The target is a putative XRE-family transcriptional regulator from Ancylobacter, possibly a single domain of it: MPIPGFLCQAARTLLNVSQAWLWHQAAVSKKTINDFENGFLEPSDEIIGRIRRALEAGGAQFVFGEDVLGVVVYRSNEEESLSSRSAKRRTR

The starting binder is a nanobody (VHH): EVQLQASGGGLVQAGGSLRLSCAASRSIISKYAMGWYRQAPGKQRELVASITSDGSTDYPDSVKGRFAISRDNAENTVYLQMNSLKPEDTAVYYCNTYRSPHEEFWGQGTQVTVSS

A model of the two together, with the target as the first chain:
């Protein structure tokens, strides 16, 4: 399910992460991410999928409804101090 | 705590090859995207390879076709194969990962020196 570039930008803002972070996480170049976000380029569905998965693993959740298009973020999970848990980890 | 250890650097002639290793202290390589950076004296640190948990890779144009990142989940290690090395590849090379958007881990660097 492809997301529009402006939602990619919104997700990054909510997560407080850079395009460089997203480059690392999605294996998509910073130039491609920047062009996608600013509406200069529509990457392939594969590339958009990698971007979406990286953002979701970082805590973003995209919302698609008939009249709704948006993104929310989960609160930061501070359970990295726990050794083996946690049933509530947001990745995987 | 996650610890990353980069190794395998050294002195090599232009045109030569090296393979760098980044060993992780925990079984994290299969779960998170991993990256290799380099930093030459007086320059900013730059990404030279990334690999996602599902195996997708990317490289900047300056190294594309010459560098290859790979992962061995059983050994908890990420590799950077560097071929056709040029003097401009001379730098300290680092590996990194993020456990979450604000929880980053960097390895110690390993020096790569390419003589002309």

Residues are numbered sequentially along each chain, not by an antibody scheme. The site centers on the target's helical residues W21 and W23 to A26, and the loop from A27 to S29 that follows. Target L15, N16, V17 and G58 lie under the binder's CDR3, while target R50 and R53 face CDR2. All structures and binding effects described here are computed, not measured in a laboratory.

## Variant 1: position 101

The first mutation is P to V at position 101, in CDR3. It is predicted to weaken binding. In the starting design, binder P101 rests against target V17, W21 and G58, whereas the valine variant has no reliable docked structure. Both side chains are small and nonpolar, so the difference may lie in proline's ring, which restrains the backbone and could hold the loop against this patch. The starting design remains the reference, the best design so far.

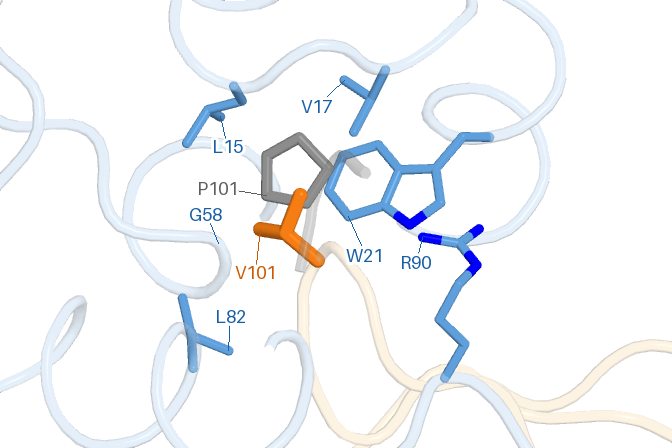
P to V at position 101 near target V17, W21 and G58, with the old side chain in gray, the new one in orange and target residues in blue. Dashes in these pictures mark polar contacts in a single prediction; only those that persist from model to model count as bonds in the text.

## Variant 2: position 96

Changing N to S at position 96, at the base of CDR3, is predicted to be beneficial. Both residues only graze target H24, so the contacts do not explain the gain. The smaller serine may leave more room for that histidine or for neighboring binder side chains. S96 is carried forward in the new reference.

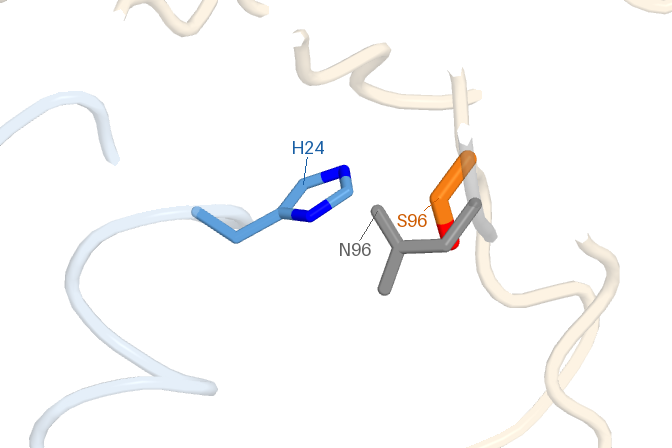
N to S at position 96, beside target H24.

## Variant 3: position 98

Y to F at position 98, in CDR3, is predicted to be neutral. The tyrosine lies against target W21 and H24, and phenylalanine keeps that packing while also reaching Q25. The aromatic ring appears to do the work, with little need for the hydroxyl. The reference keeps Y98.

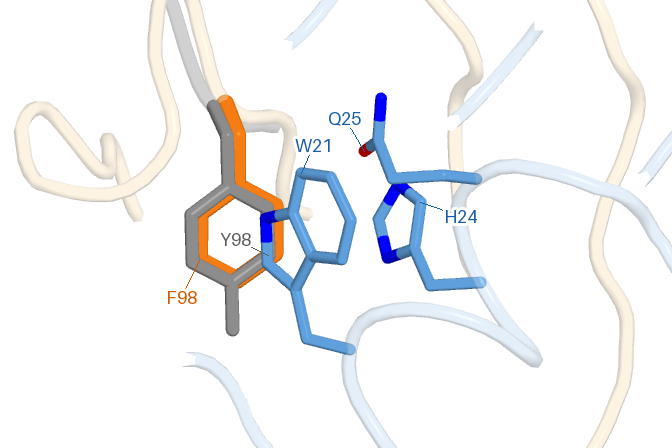
Y to F at position 98, with target W21, H24 and Q25.

## Variant 4: positions 35, 50 and 102

This variant combines G to P at position 35, S to D at position 50 and H to N at position 102. Computed binding goes down sharply. In the reference, binder G35 in CDR1 brushes target H24, S50 in CDR2 packs against it, and H102 in CDR3 touches target E80. The variant cannot be placed with confidence. Proline removes a backbone NH and aspartate brings a charge close to H24; either could be costly, but no mutation can be singled out. None is kept.

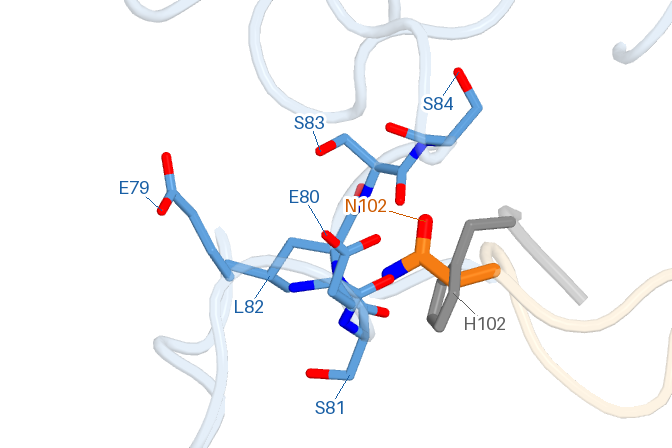
H to N at position 102, overlaid on the reference pose near target E79 to S84.

## Variant 5: positions 52, 56 and 96

Together, T to Y at position 52, S to A at position 56 and S to R at position 96 are predicted to destabilize the complex greatly. Binder T52 in CDR2 sits on target A26 and A27, S56 meets target R50, and S96 is at the edge of target H24. No dependable binding mode emerges for the variant. Tyrosine and arginine are much larger than the residues they replace, so crowding is a plausible cause. The reference stays.

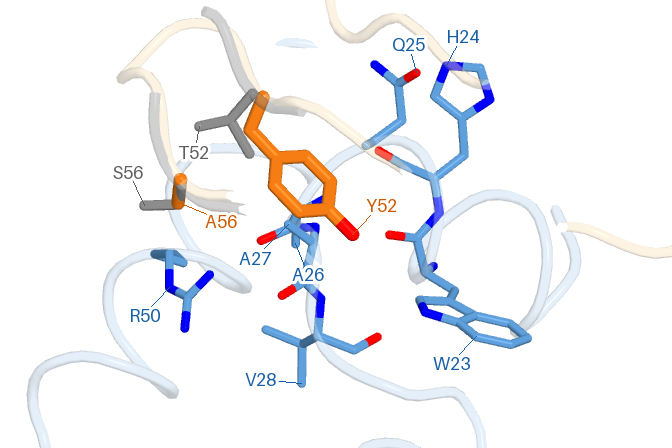
T to Y at position 52 and S to A at position 56, superimposed on the reference pose near target A26, A27 and R50.

## Variant 6: positions 33, 34 and 52

The mutations are A to R at position 33, M to L at position 34 and T to K at position 52. The set is predicted to be strongly deleterious. Binder A33 in CDR1 packs against target H24 and Q25 and hydrogen-bonds to H24 through its backbone. M34 has only marginal contact with H24, and T52 covers the two target alanines. The variant's docking is uncertain. Long, charged side chains probably suit this close approach to the helix poorly, though their effects are not separated. All are discarded.

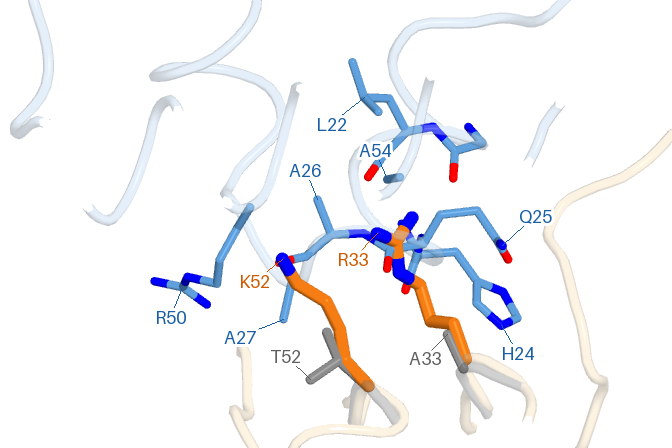
A to R at position 33 and T to K at position 52, overlaid on the reference pose near target H24 to A27.

## Variant 7: position 56

With S to D at position 56 alone, computed binding falls steeply. The serine lies against target R50, so aspartate might seem a natural salt-bridge partner, yet the model finds no convincing complex. Target E46 and binder D54 and D58 are nearby, and another carboxylate may be repelled more than it is attracted. The reference keeps S56.

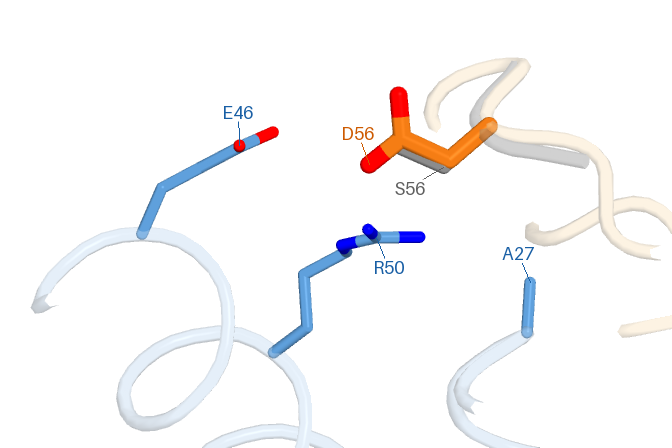
S to D at position 56, superimposed on the reference pose with target A27, E46 and R50.

## Variant 8: position 50

S to T at position 50 is predicted to strengthen binding. Serine simply packs against target H24. Threonine retains that contact, hydrogen-bonds to the H24 backbone and also touches target A27. Its extra methyl group probably fills a small gap while helping to orient the hydroxyl. T50 joins S96 in the reference.

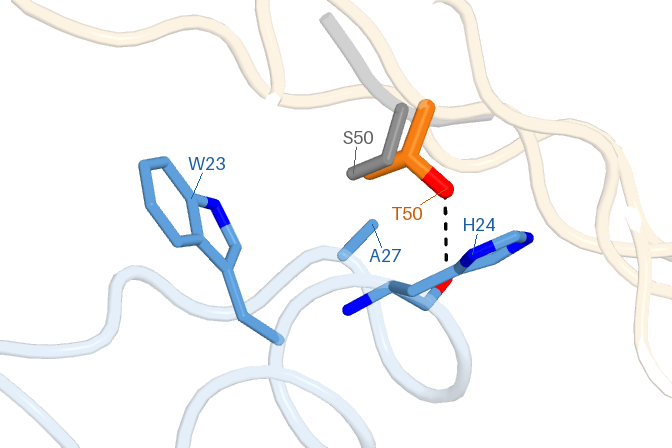
S to T at position 50, with target W23, H24 and A27.

## Variant 9: positions 50, 102 and 103

Here T to I at position 50 accompanies H to L at position 102 and E to L at position 103. The combination is predicted to weaken binding severely. In the current reference, binder T50 bonds to the backbone of target H24, and H102 bonds to the backbone of target L15 while resting on N16. Binder E103 has no persistent partner. The variant yields no trustworthy pose. Hydrocarbon side chains cannot make either hydrogen bond, which may account for the result. The reference is unchanged.

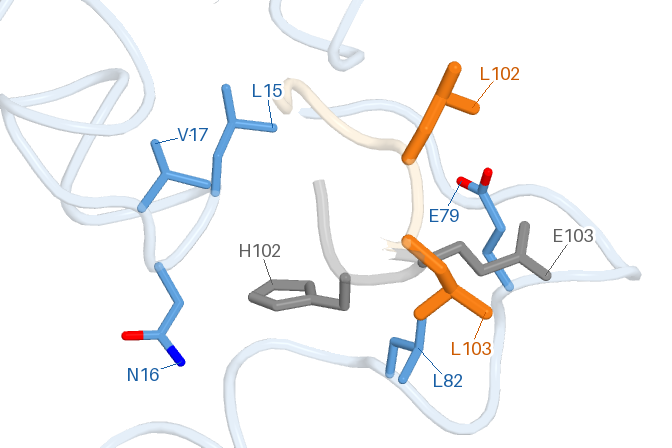
H to L at position 102 and E to L at position 103, overlaid on the reference pose near target L15, N16 and V17.

## Variant 10: positions 56, 57 and 58

Three adjacent CDR2 residues change: S to T at position 56, T to I at position 57 and D to N at position 58. Computed binding goes down. Binder T56 adds contact with target A27 to the existing one with R50, while I57 still skims A27 but no longer R50. Binder N58 keeps aspartate's hydrogen bond to target W23 and its packing on A27, but bonds to the backbone of A27 in place of target S29. The interface is rearranged only modestly, and the contacts reveal no clear cause. These mutations are dropped.

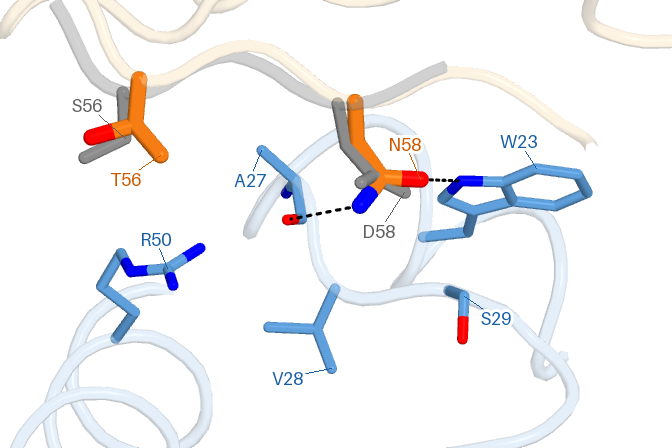
D to N at position 58 and S to T at position 56, with target W23, A27, S29 and R50.

## Variant 11: position 96

S to P at position 96 is predicted to be highly deleterious. The faint contact with target H24 disappears, which seems too little to explain the effect. More likely, proline distorts the strand leading into CDR3, since it restricts the backbone and lacks an amide hydrogen. S96 stays.

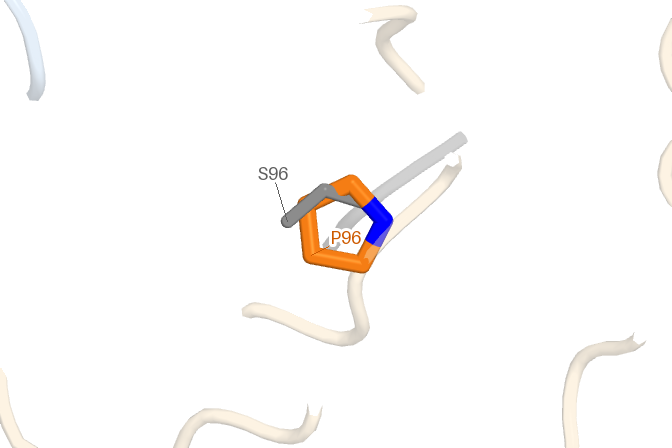
S to P at position 96, with no target residue near enough to be drawn.

## Variant 12: positions 35, 58 and 100

This variant carries G to D at position 35, D to R at position 58 and S to P at position 100. It is predicted to destabilize the complex substantially. In the reference, the backbone of binder G35 hydrogen-bonds to target H24, D58 bonds to target W23 and the S29 backbone, and S100 makes no lasting contact. The variant has no well-defined placement. Crowding at H24, the charge reversal or a stiffened CDR3 could each contribute. Nothing is carried forward.

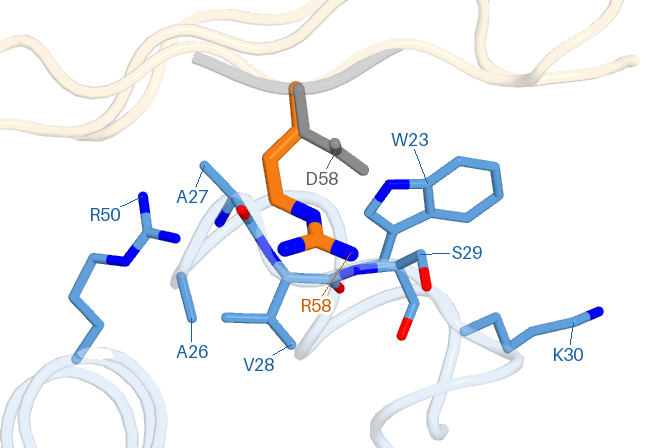
D to R at position 58, superimposed on the reference pose near target W23, A27, S29 and K30.

## Variant 13: position 96

S to Y at position 96 is predicted to weaken binding greatly. Serine only just reaches target H24, but tyrosine gives no credible complex in which to improve on that. Along with the gain from shortening asparagine and the loss in the arginine-containing variant, this suggests that space here is tight. The reference retains serine.

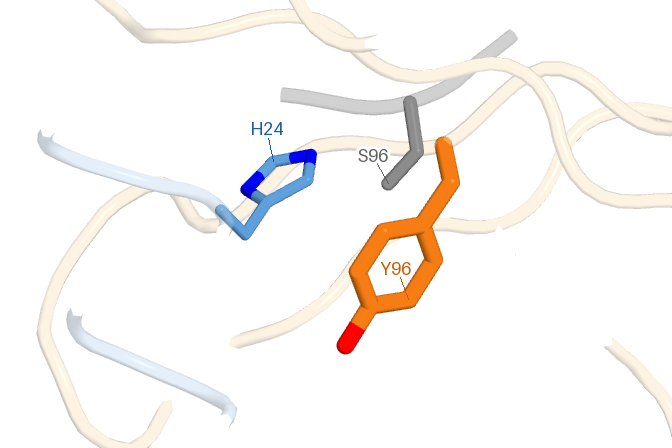
S to Y at position 96, with target H24.

## Variant 14: positions 29, 56 and 98

The mutations are I to V at position 29, S to W at position 56 and Y to F at position 98. Computed binding goes up. Binder residue 29, in CDR1, stays clear of the target, and F98 lies against target W21 and H24 as tyrosine does. Binder W56 extends the contact with target R50 to E46; a broad indole can cover the aliphatic parts of both side chains without adding charge. Since F98 alone is neutral in variant 3, W56 is the likeliest contributor, but it is not isolated from V29. All three enter the reference.

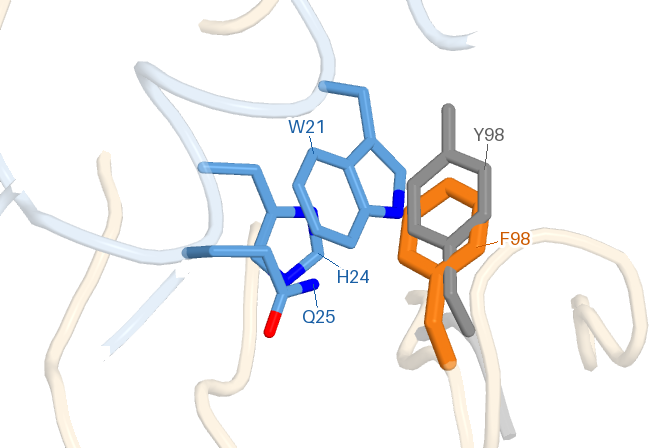
Y to F at position 98, with target W21, H24 and Q25.

## Variant 15: position 50

T to L at position 50 is predicted to be strongly deleterious. Threonine fits against target H24 and A27 and bonds to the H24 backbone; with leucine, the binder no longer docks reliably. Leucine is bulkier and has no hydroxyl. Given the variants containing aspartate and isoleucine here, the position appears to favor a small hydroxyl-bearing residue. T50 is retained.

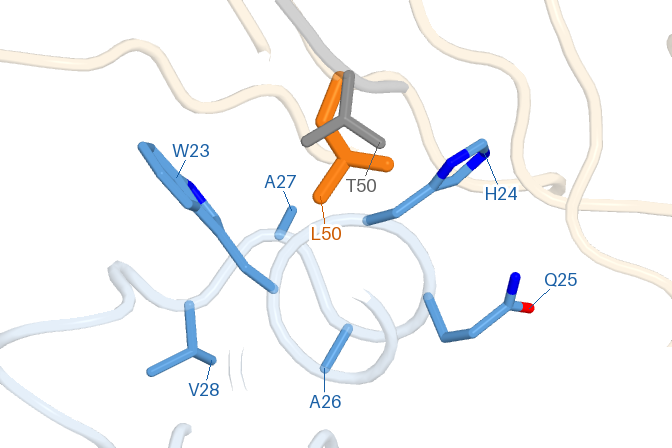
T to L at position 50, overlaid on the reference pose near target W23, H24 and A27.

## Variant 16: position 35

After G to L at position 35, computed binding drops sharply. Glycine's backbone hydrogen-bonds to target H24, and the leucine variant lacks a confident placement. The absence of a side chain probably makes room for the histidine, a reading consistent with the variants containing proline or aspartate here. The reference keeps G35.

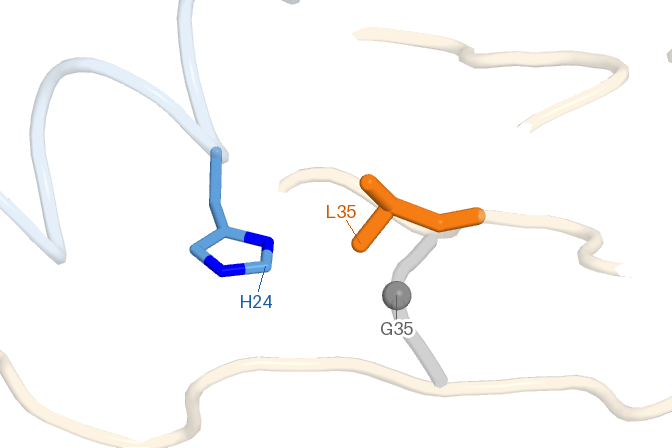
G to L at position 35, beside target H24.

## Variant 17: positions 53, 58 and 100

S to P at position 53, D to G at position 58 and S to G at position 100 are together predicted to be neutral. Binder residue 53 remains off the target. Binder G58 loses aspartate's hydrogen bonds and only brushes target W23 and A27, while G100 comes lightly against target W21. Elsewhere, binder T50 gains packing on target W23 and P101 loses contact with target V17. Either the D58 bonds matter less than they appear to, or other changes compensate. The reference stands.

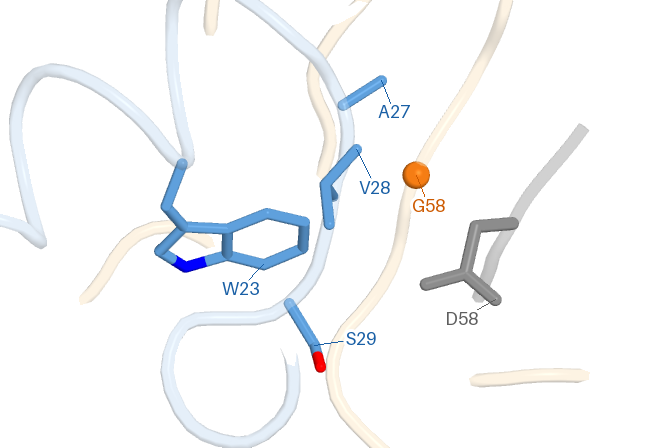
D to G at position 58, with target W23, A27, V28 and S29.

## The resulting design

The best design overall is variant 14: EVQLQASGGGLVQAGGSLRLSCAASRSIVSKYAMGWYRQAPGKQRELVATITSDGWTDYPDSVKGRFAISRDNAENTVYLQMNSLKPEDTAVYYCSTFRSPHEEFWGQGTQVTVSS

It differs from the start by I to V at position 29, S to T at position 50, S to W at position 56, N to S at position 96 and Y to F at position 98. Its interface is modelled with confidence, and it is predicted to bind much more strongly than the starting nanobody.

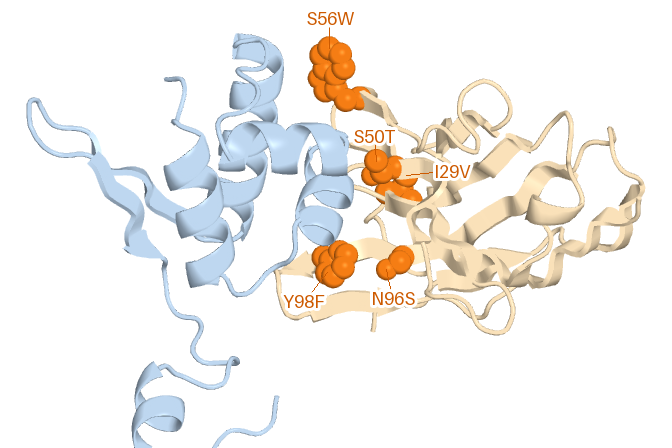
The whole final complex, with the target in pale blue, the binder in pale orange and side chains that differ from the start as orange spheres.

The predictions favor a close fit around target H24. Binder A33, G35, Y37 and T50 hydrogen-bond to it, with L47 and F98 packed alongside. The preferred residues are glycine at binder position 35, threonine at 50 and serine at 96. Small residues at 33 and 52 also look prudent, although that evidence comes from combined mutations.

Farther out, the predictions accept either tyrosine or phenylalanine at binder position 98 against target W21, and prefer proline to valine at 101. Binder H102 offers a hydrogen bond to the target L15 backbone, and tryptophan at 56 appears well suited to target E46 and R50. Binder D58 bonds to target W23 and S29 but may be dispensable. What the predictions disfavor is bulk around target H24, proline at binder position 96, and aspartate at binder position 56 despite the neighboring target arginine.